# Side-chain preferences in a minibinder for a Polaromonas helix-turn-helix protein

The target is a helix-turn-helix domain-containing protein from an unclassified Polaromonas, possibly a single domain of it. The site is largely helical and rich in leucine, bordered by loops and charged residues. The binder has 71 residues and three helices. All structures and outcomes here are computed predictions, untested by experiment.

Target sequence: MSTLWVYQRIGMQHRKKAENFETLGKRLGQVIAKQRKARGLTQDDLAGLVEVDPVTVSRFERGTSVPSLQRLFVVAQALEVSVGELLAETSPLPGDSAPRLATLLKGLRTTDQQLLMDIAELLQKR

Starting binder: DDDDDDDDDDARNLMILLIVRMMLDAFKSEFEEEFNEEESEEFKEEMYEIFVKYNPRLAEAIKMFADEYFS

Each round mutates the reference, the best design so far, and is compared with it.

## Helix 1 and the outlying contacts

Round 1 introduces L18Y in helix 1, where the leucine packs against target L24 and L87. As a result, predicted affinity increases greatly. The tyrosine keeps target L24, reaches L93 and L104, and hydrogen bonds to S91, probably suiting a hydrophobic patch with a polar rim. This design becomes the reference.

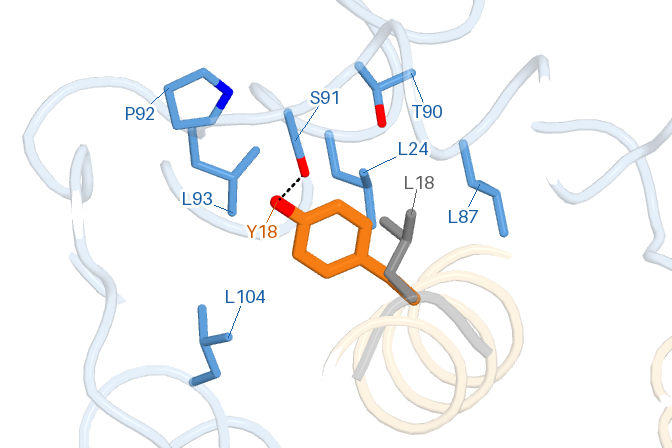
L18Y near target L24, S91 and L104, with the old side chain gray, the new one orange and target residues blue. These views use one predicted model apiece and draw its polar contacts as dashes; the text goes by what most predictions agree on, which may be fewer bonds.

Round 2 pairs L14R with F35L. Binder L14 touches target L24, L28 and V66, while F35, in a loop, rests on target R126. Given both mutations, the binder is expected to bind far worse. No reliable pose emerges. Burying a charge among nonpolar residues is a plausible cause, although neither mutation is isolated.

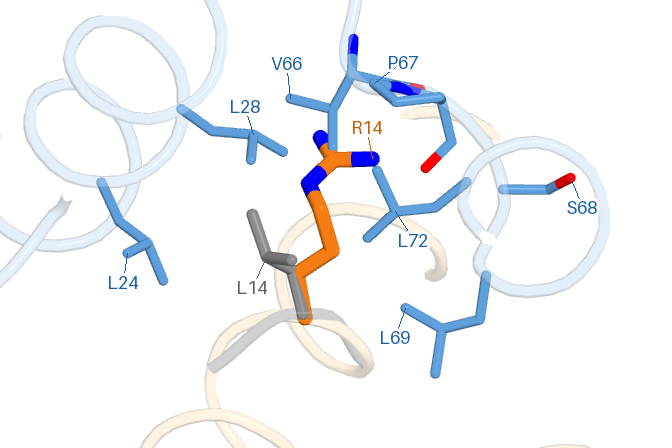
L14R laid onto the earlier design's pose, near target L24, L28 and V66.

Round 3 tries Y18W, replacing the tyrosine that meets target L24, S91, L93 and L104. Relative to the reference, the variant is a much poorer predicted binder. Tryptophan bonds to the backbone of target T90 and gives up L104, while binder M15 loses target L108. The larger ring may disturb the surrounding fit.

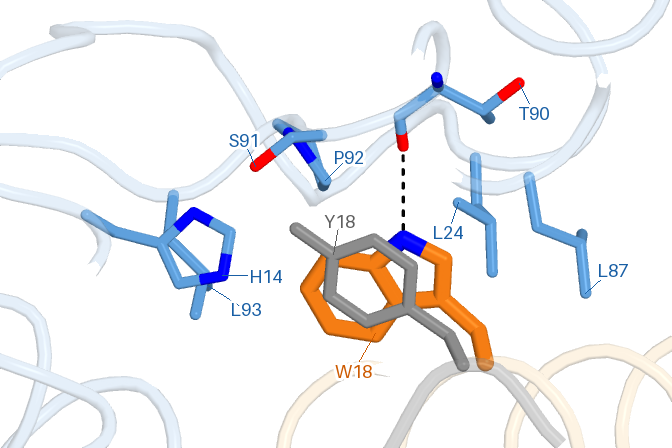
Y18W near target L24, T90, S91 and L93.

Round 4 combines E39G and E68M. In helix 2, E39 forms a salt bridge with target R126; in helix 3, E68 touches target F73 and S82 and bonds to the V83 backbone. Predicted affinity worsens sharply. Glycine scarcely reaches the target, and methionine retains only S82. Either lost polar interaction could contribute, as could glycine's tendency to destabilize helices.

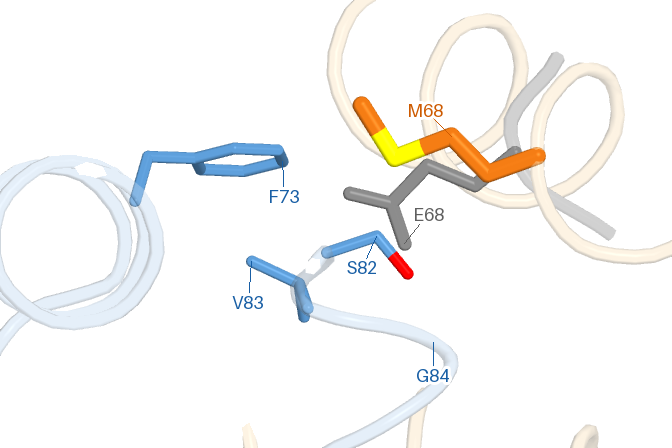
E68M near target F73, S82 and V83.

Round 5 makes M22V in helix 1, where methionine touches target L104. The effect on modelled binding is a reduction. Valine makes no steady target contact, and its branching close to the backbone may suit the helix poorly.

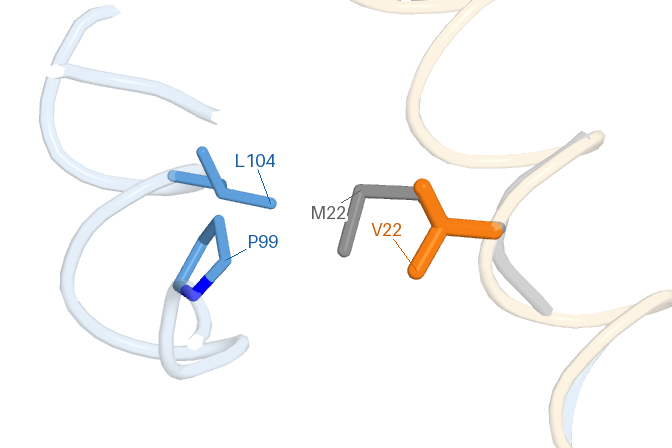
M22V near target P99 and L104.

Round 6 tests F35M at the loop position resting on target R126. The mutation is roughly neutral for predicted binding. Methionine preserves the contact, suggesting that a ring is unnecessary. The reference is unchanged.

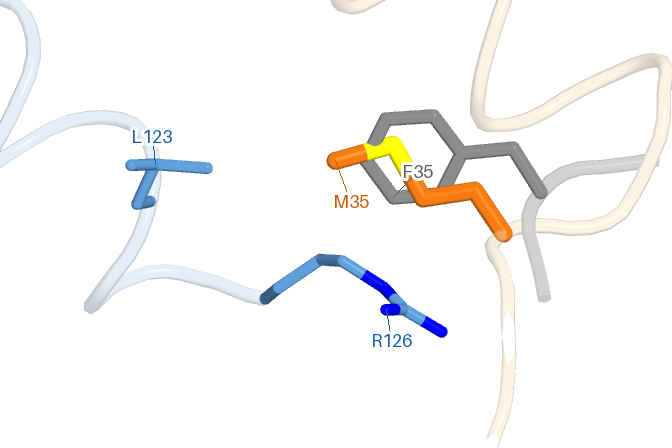
F35M near target L123 and R126.

Round 7 brings M15Y and F27E into helix 1. M15 lies among target N20, F21, L24, L104 and L108, and F27 against target L123 and R126. As a result of the pair, computed affinity falls steeply. Tyrosine loses target L108 and glutamate loses R126, forming no salt bridge. A rigid ring in a crowded pocket or a charge beside leucine could be responsible.

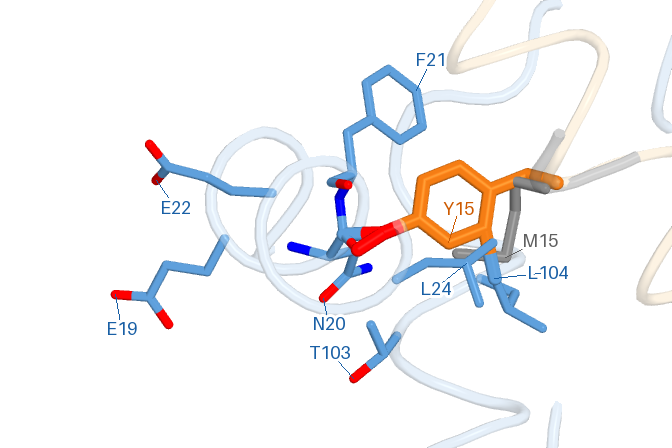
M15Y near target N20, F21, L24 and L104.

Round 8 joins D10N and M22L in helix 1. D10 lies along target V66, P67 and S68, and M22 touches target L104. With both, the binder is predicted to bind better. Asparagine adds a hydrogen bond to the target V66 backbone, plausibly because its amide can donate one. Leucine only grazes target S91 and L104, so position 22 may need helix compatibility more than contact. Binder D3 also gains a salt bridge to target R71. Credit cannot be divided, and both mutations enter the reference.

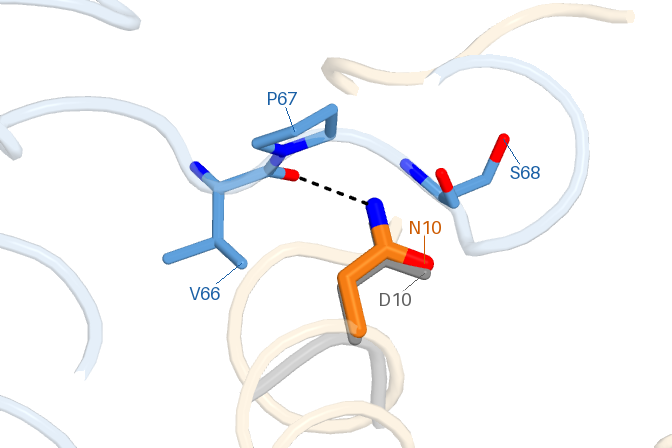
D10N beside target V66, P67 and S68.

## The target's terminal helix and central loops

Round 9 introduces E46F in helix 2, where glutamate touches target L122 and pairs with R126. Relative to the reference, the variant is a roughly equivalent predicted binder and is not kept. Phenylalanine retains target L122 without the salt bridge, which therefore seems dispensable.

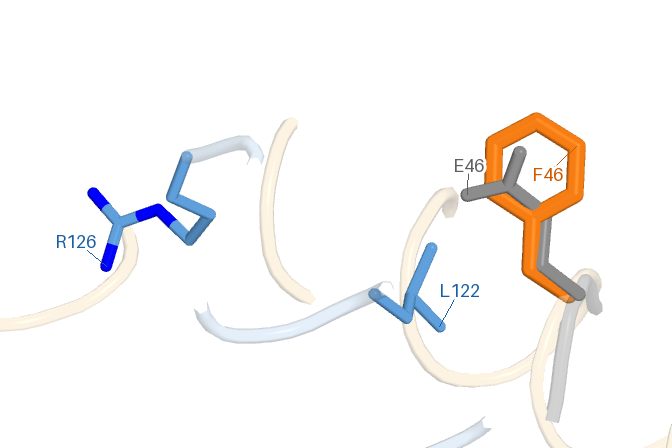
E46F near target L122 and R126.

Round 10 combines N10Q and Y18I. N10 bonds to the target V66 backbone, while Y18 contacts target L24, L87, T90, S91 and L104. Predicted affinity drops substantially. Glutamine loses the backbone bond and target P67; isoleucine loses S91 and L104. The first may be too long and the second too short, but their effects are not separated.

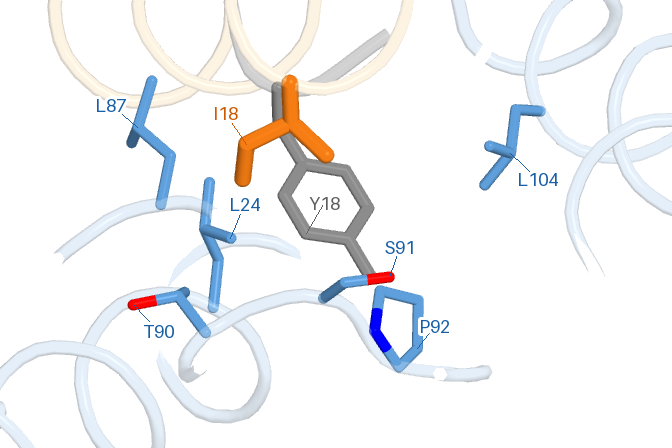
Y18I near target L24, L87, S91 and L104.

Round 11 makes E68Y, removing the glutamate that touches target F73 and S82 and bonds to the V83 backbone. The effect on computed binding is a large reduction. Tyrosine lies against target S82, G84 and E85 without that bond. Contacts shift elsewhere too, with binder L14, M15 and Y18 each losing a hydrophobic partner, so the bulky ring may displace the binder.

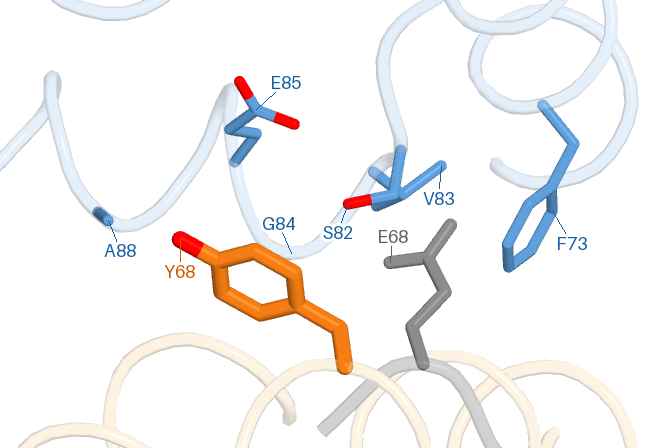
E68Y near target S82, V83, G84 and E85.

Round 12 tests R21Q in helix 1, where arginine bonds to the target G84 backbone and packs against L87 and A88. It is about neutral for predicted binding and is not retained. Glutamine keeps the bond but loses the packing on those two residues, suggesting that the positive charge is not essential.

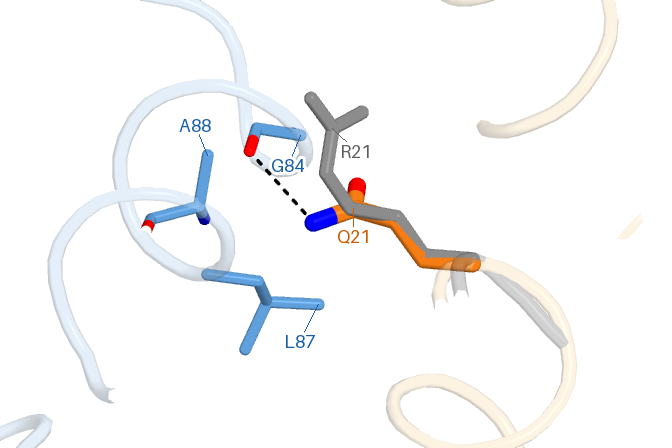
R21Q near target G84, L87 and A88.

Round 13 pairs R21Y, at that same position, with Y54R in helix 2, where tyrosine touches target Q114 and L115 and hydrogen bonds to D118. As a result, predicted affinity increases. Y21 covers target L87 and A88 without the G84 bond, while R54 keeps the tyrosine's neighbors and forms a salt bridge with target D118. Either nonpolar packing or charge pairing could explain the gain, which comes even though binder Y18 loses its bond to target S91. Both mutations pass into the reference.

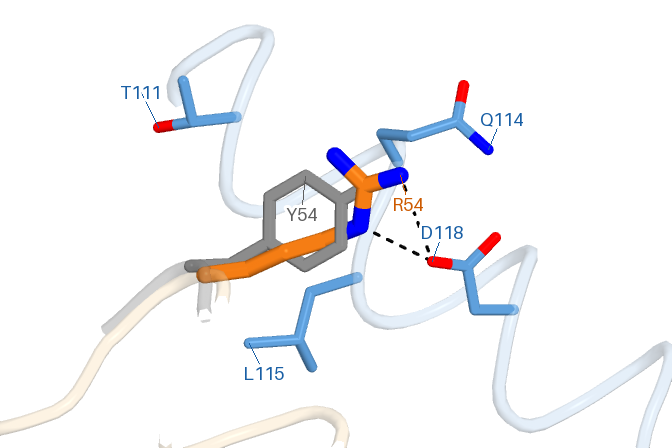
Y54R near target Q114, L115 and D118.

## The hydrophobic face around target I119 and its flanks

Round 14 combines M23L in helix 1 with F43M in helix 2. M23 contacts target L116, I119 and A120, and F43 contacts target L122 and L123. Given this pair, the binder is expected to bind much worse. Leucine trades target L116 and I119 for L101, while methionine keeps its partners and adds R126. Binder R54 and N55 lose their polar links to target D118 and D112, suggesting that the packing shifts along this helix.

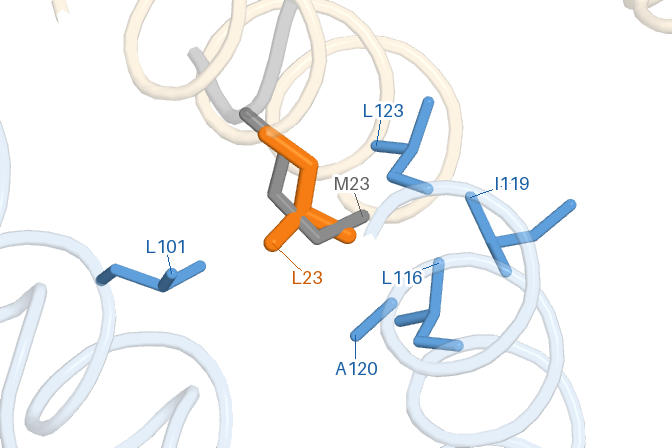
M23L near target L101, L116, I119 and A120.

Round 15 tries I50L and E68D. I50, in helix 2, touches target L115, D118 and I119; E68 now bonds to the backbone of target V83 and G84. Relative to the reference, the variant is a comparable predicted binder and is not adopted. Leucine exchanges target L115 for L122, and aspartate merely brushes F73. Unless the mutations offset each other, the backbone bonds at position 68 appear less important than keeping a modestly sized acidic residue.

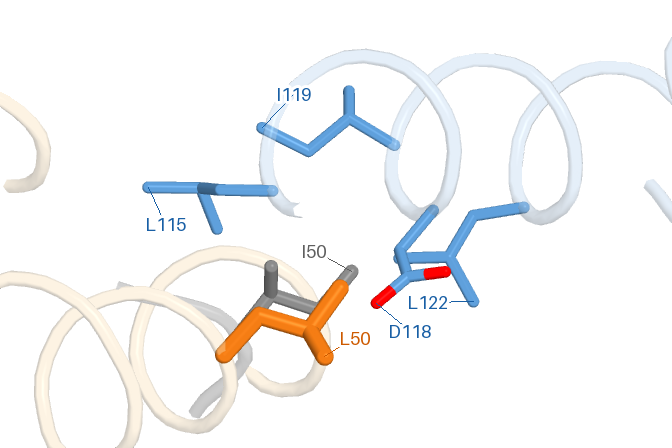
I50L near target L115, D118, I119 and L122.

Round 16 introduces F51W and L58V. F51, in helix 2, packs against target L115 and I119, whereas L58, in helix 3, hardly reaches target L69. Predicted affinity worsens greatly. The model finds no dependable pose, so contacts cannot explain the result. Tryptophan may overfill its space, or valine may weaken the binder's fold.

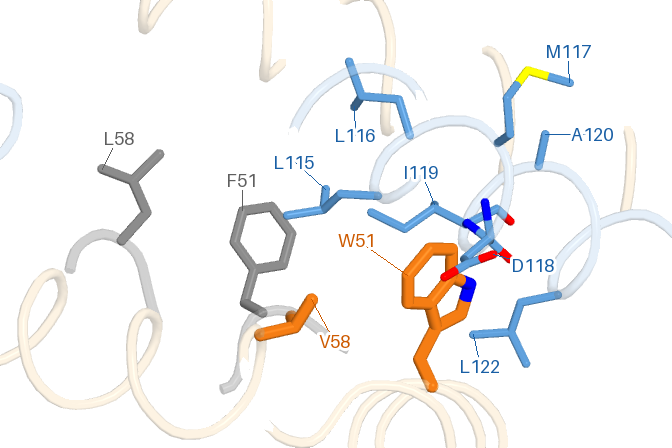
The F51W and L58V variant laid onto the earlier design's pose, near target L115 and I119.

Round 17 combines Y21I and F27L in helix 1. Y21 covers target L87 and A88, and F27 meets target L123 and R126. The effect on modelled binding is a large reduction. Isoleucine retains only target L87, and leucine barely reaches its partners. The smaller side chains probably cover less surface, although neither can be blamed alone.

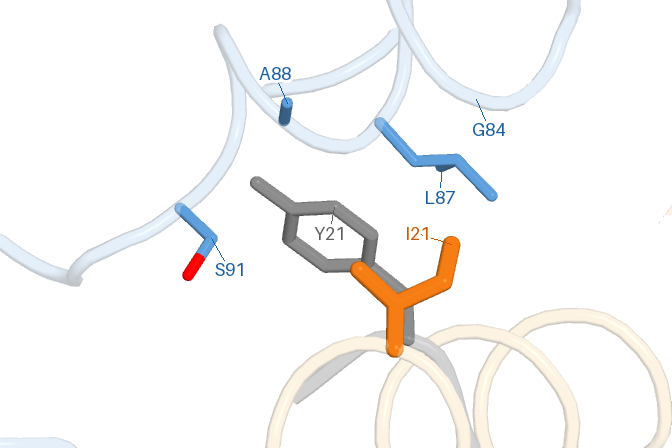
Y21I near target L87 and A88.

## What the target favors

The best design comes from round 13 and carries D10N, L18Y, R21Y, M22L and Y54R. It has a confidently modelled interface and is predicted to bind far better than the starting design.

Final binder: DDDDDDDDDNARNLMILYIVYLMLDAFKSEFEEEFNEEESEEFKEEMYEIFVKRNPRLAEAIKMFADEYFS

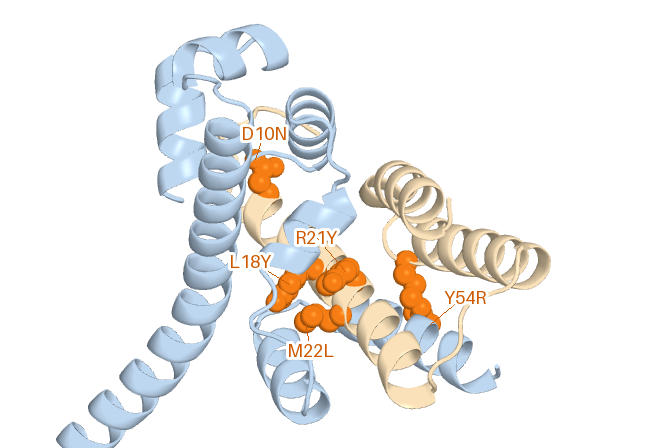
The final complex, with the target pale blue, the binder pale orange and side chains that differ from the start as orange spheres.

The predictions favor a closely fitted hydrophobic center. Binder L14, M15 and Y18 gather around target L24, while M23, F27, F43, I50 and F51 cover the target helix from L115 to R126. Tyrosine at position 18 has the clearest support, apparently offering the right size and reach even without its hydrogen bond. Evidence for the other central residues comes from contacts and paired mutations.

Around this center, the predictions favor asparagine at binder position 10 beside the target V66 backbone, leucine at 22, tyrosine at 21 over target L87 and A88, and arginine at 54 opposite target D118, all gained in pairs. Position 68 seems to prefer an acid, while positions 35 and 46 tolerate the hydrophobic replacements tried.

The predictions argue against tryptophan at binder position 18, valine at 22 and tyrosine at 68. Less directly, they discourage charges at 14 or 27, larger rings at 15 or 51, and shorter side chains at 18, 23 or 27.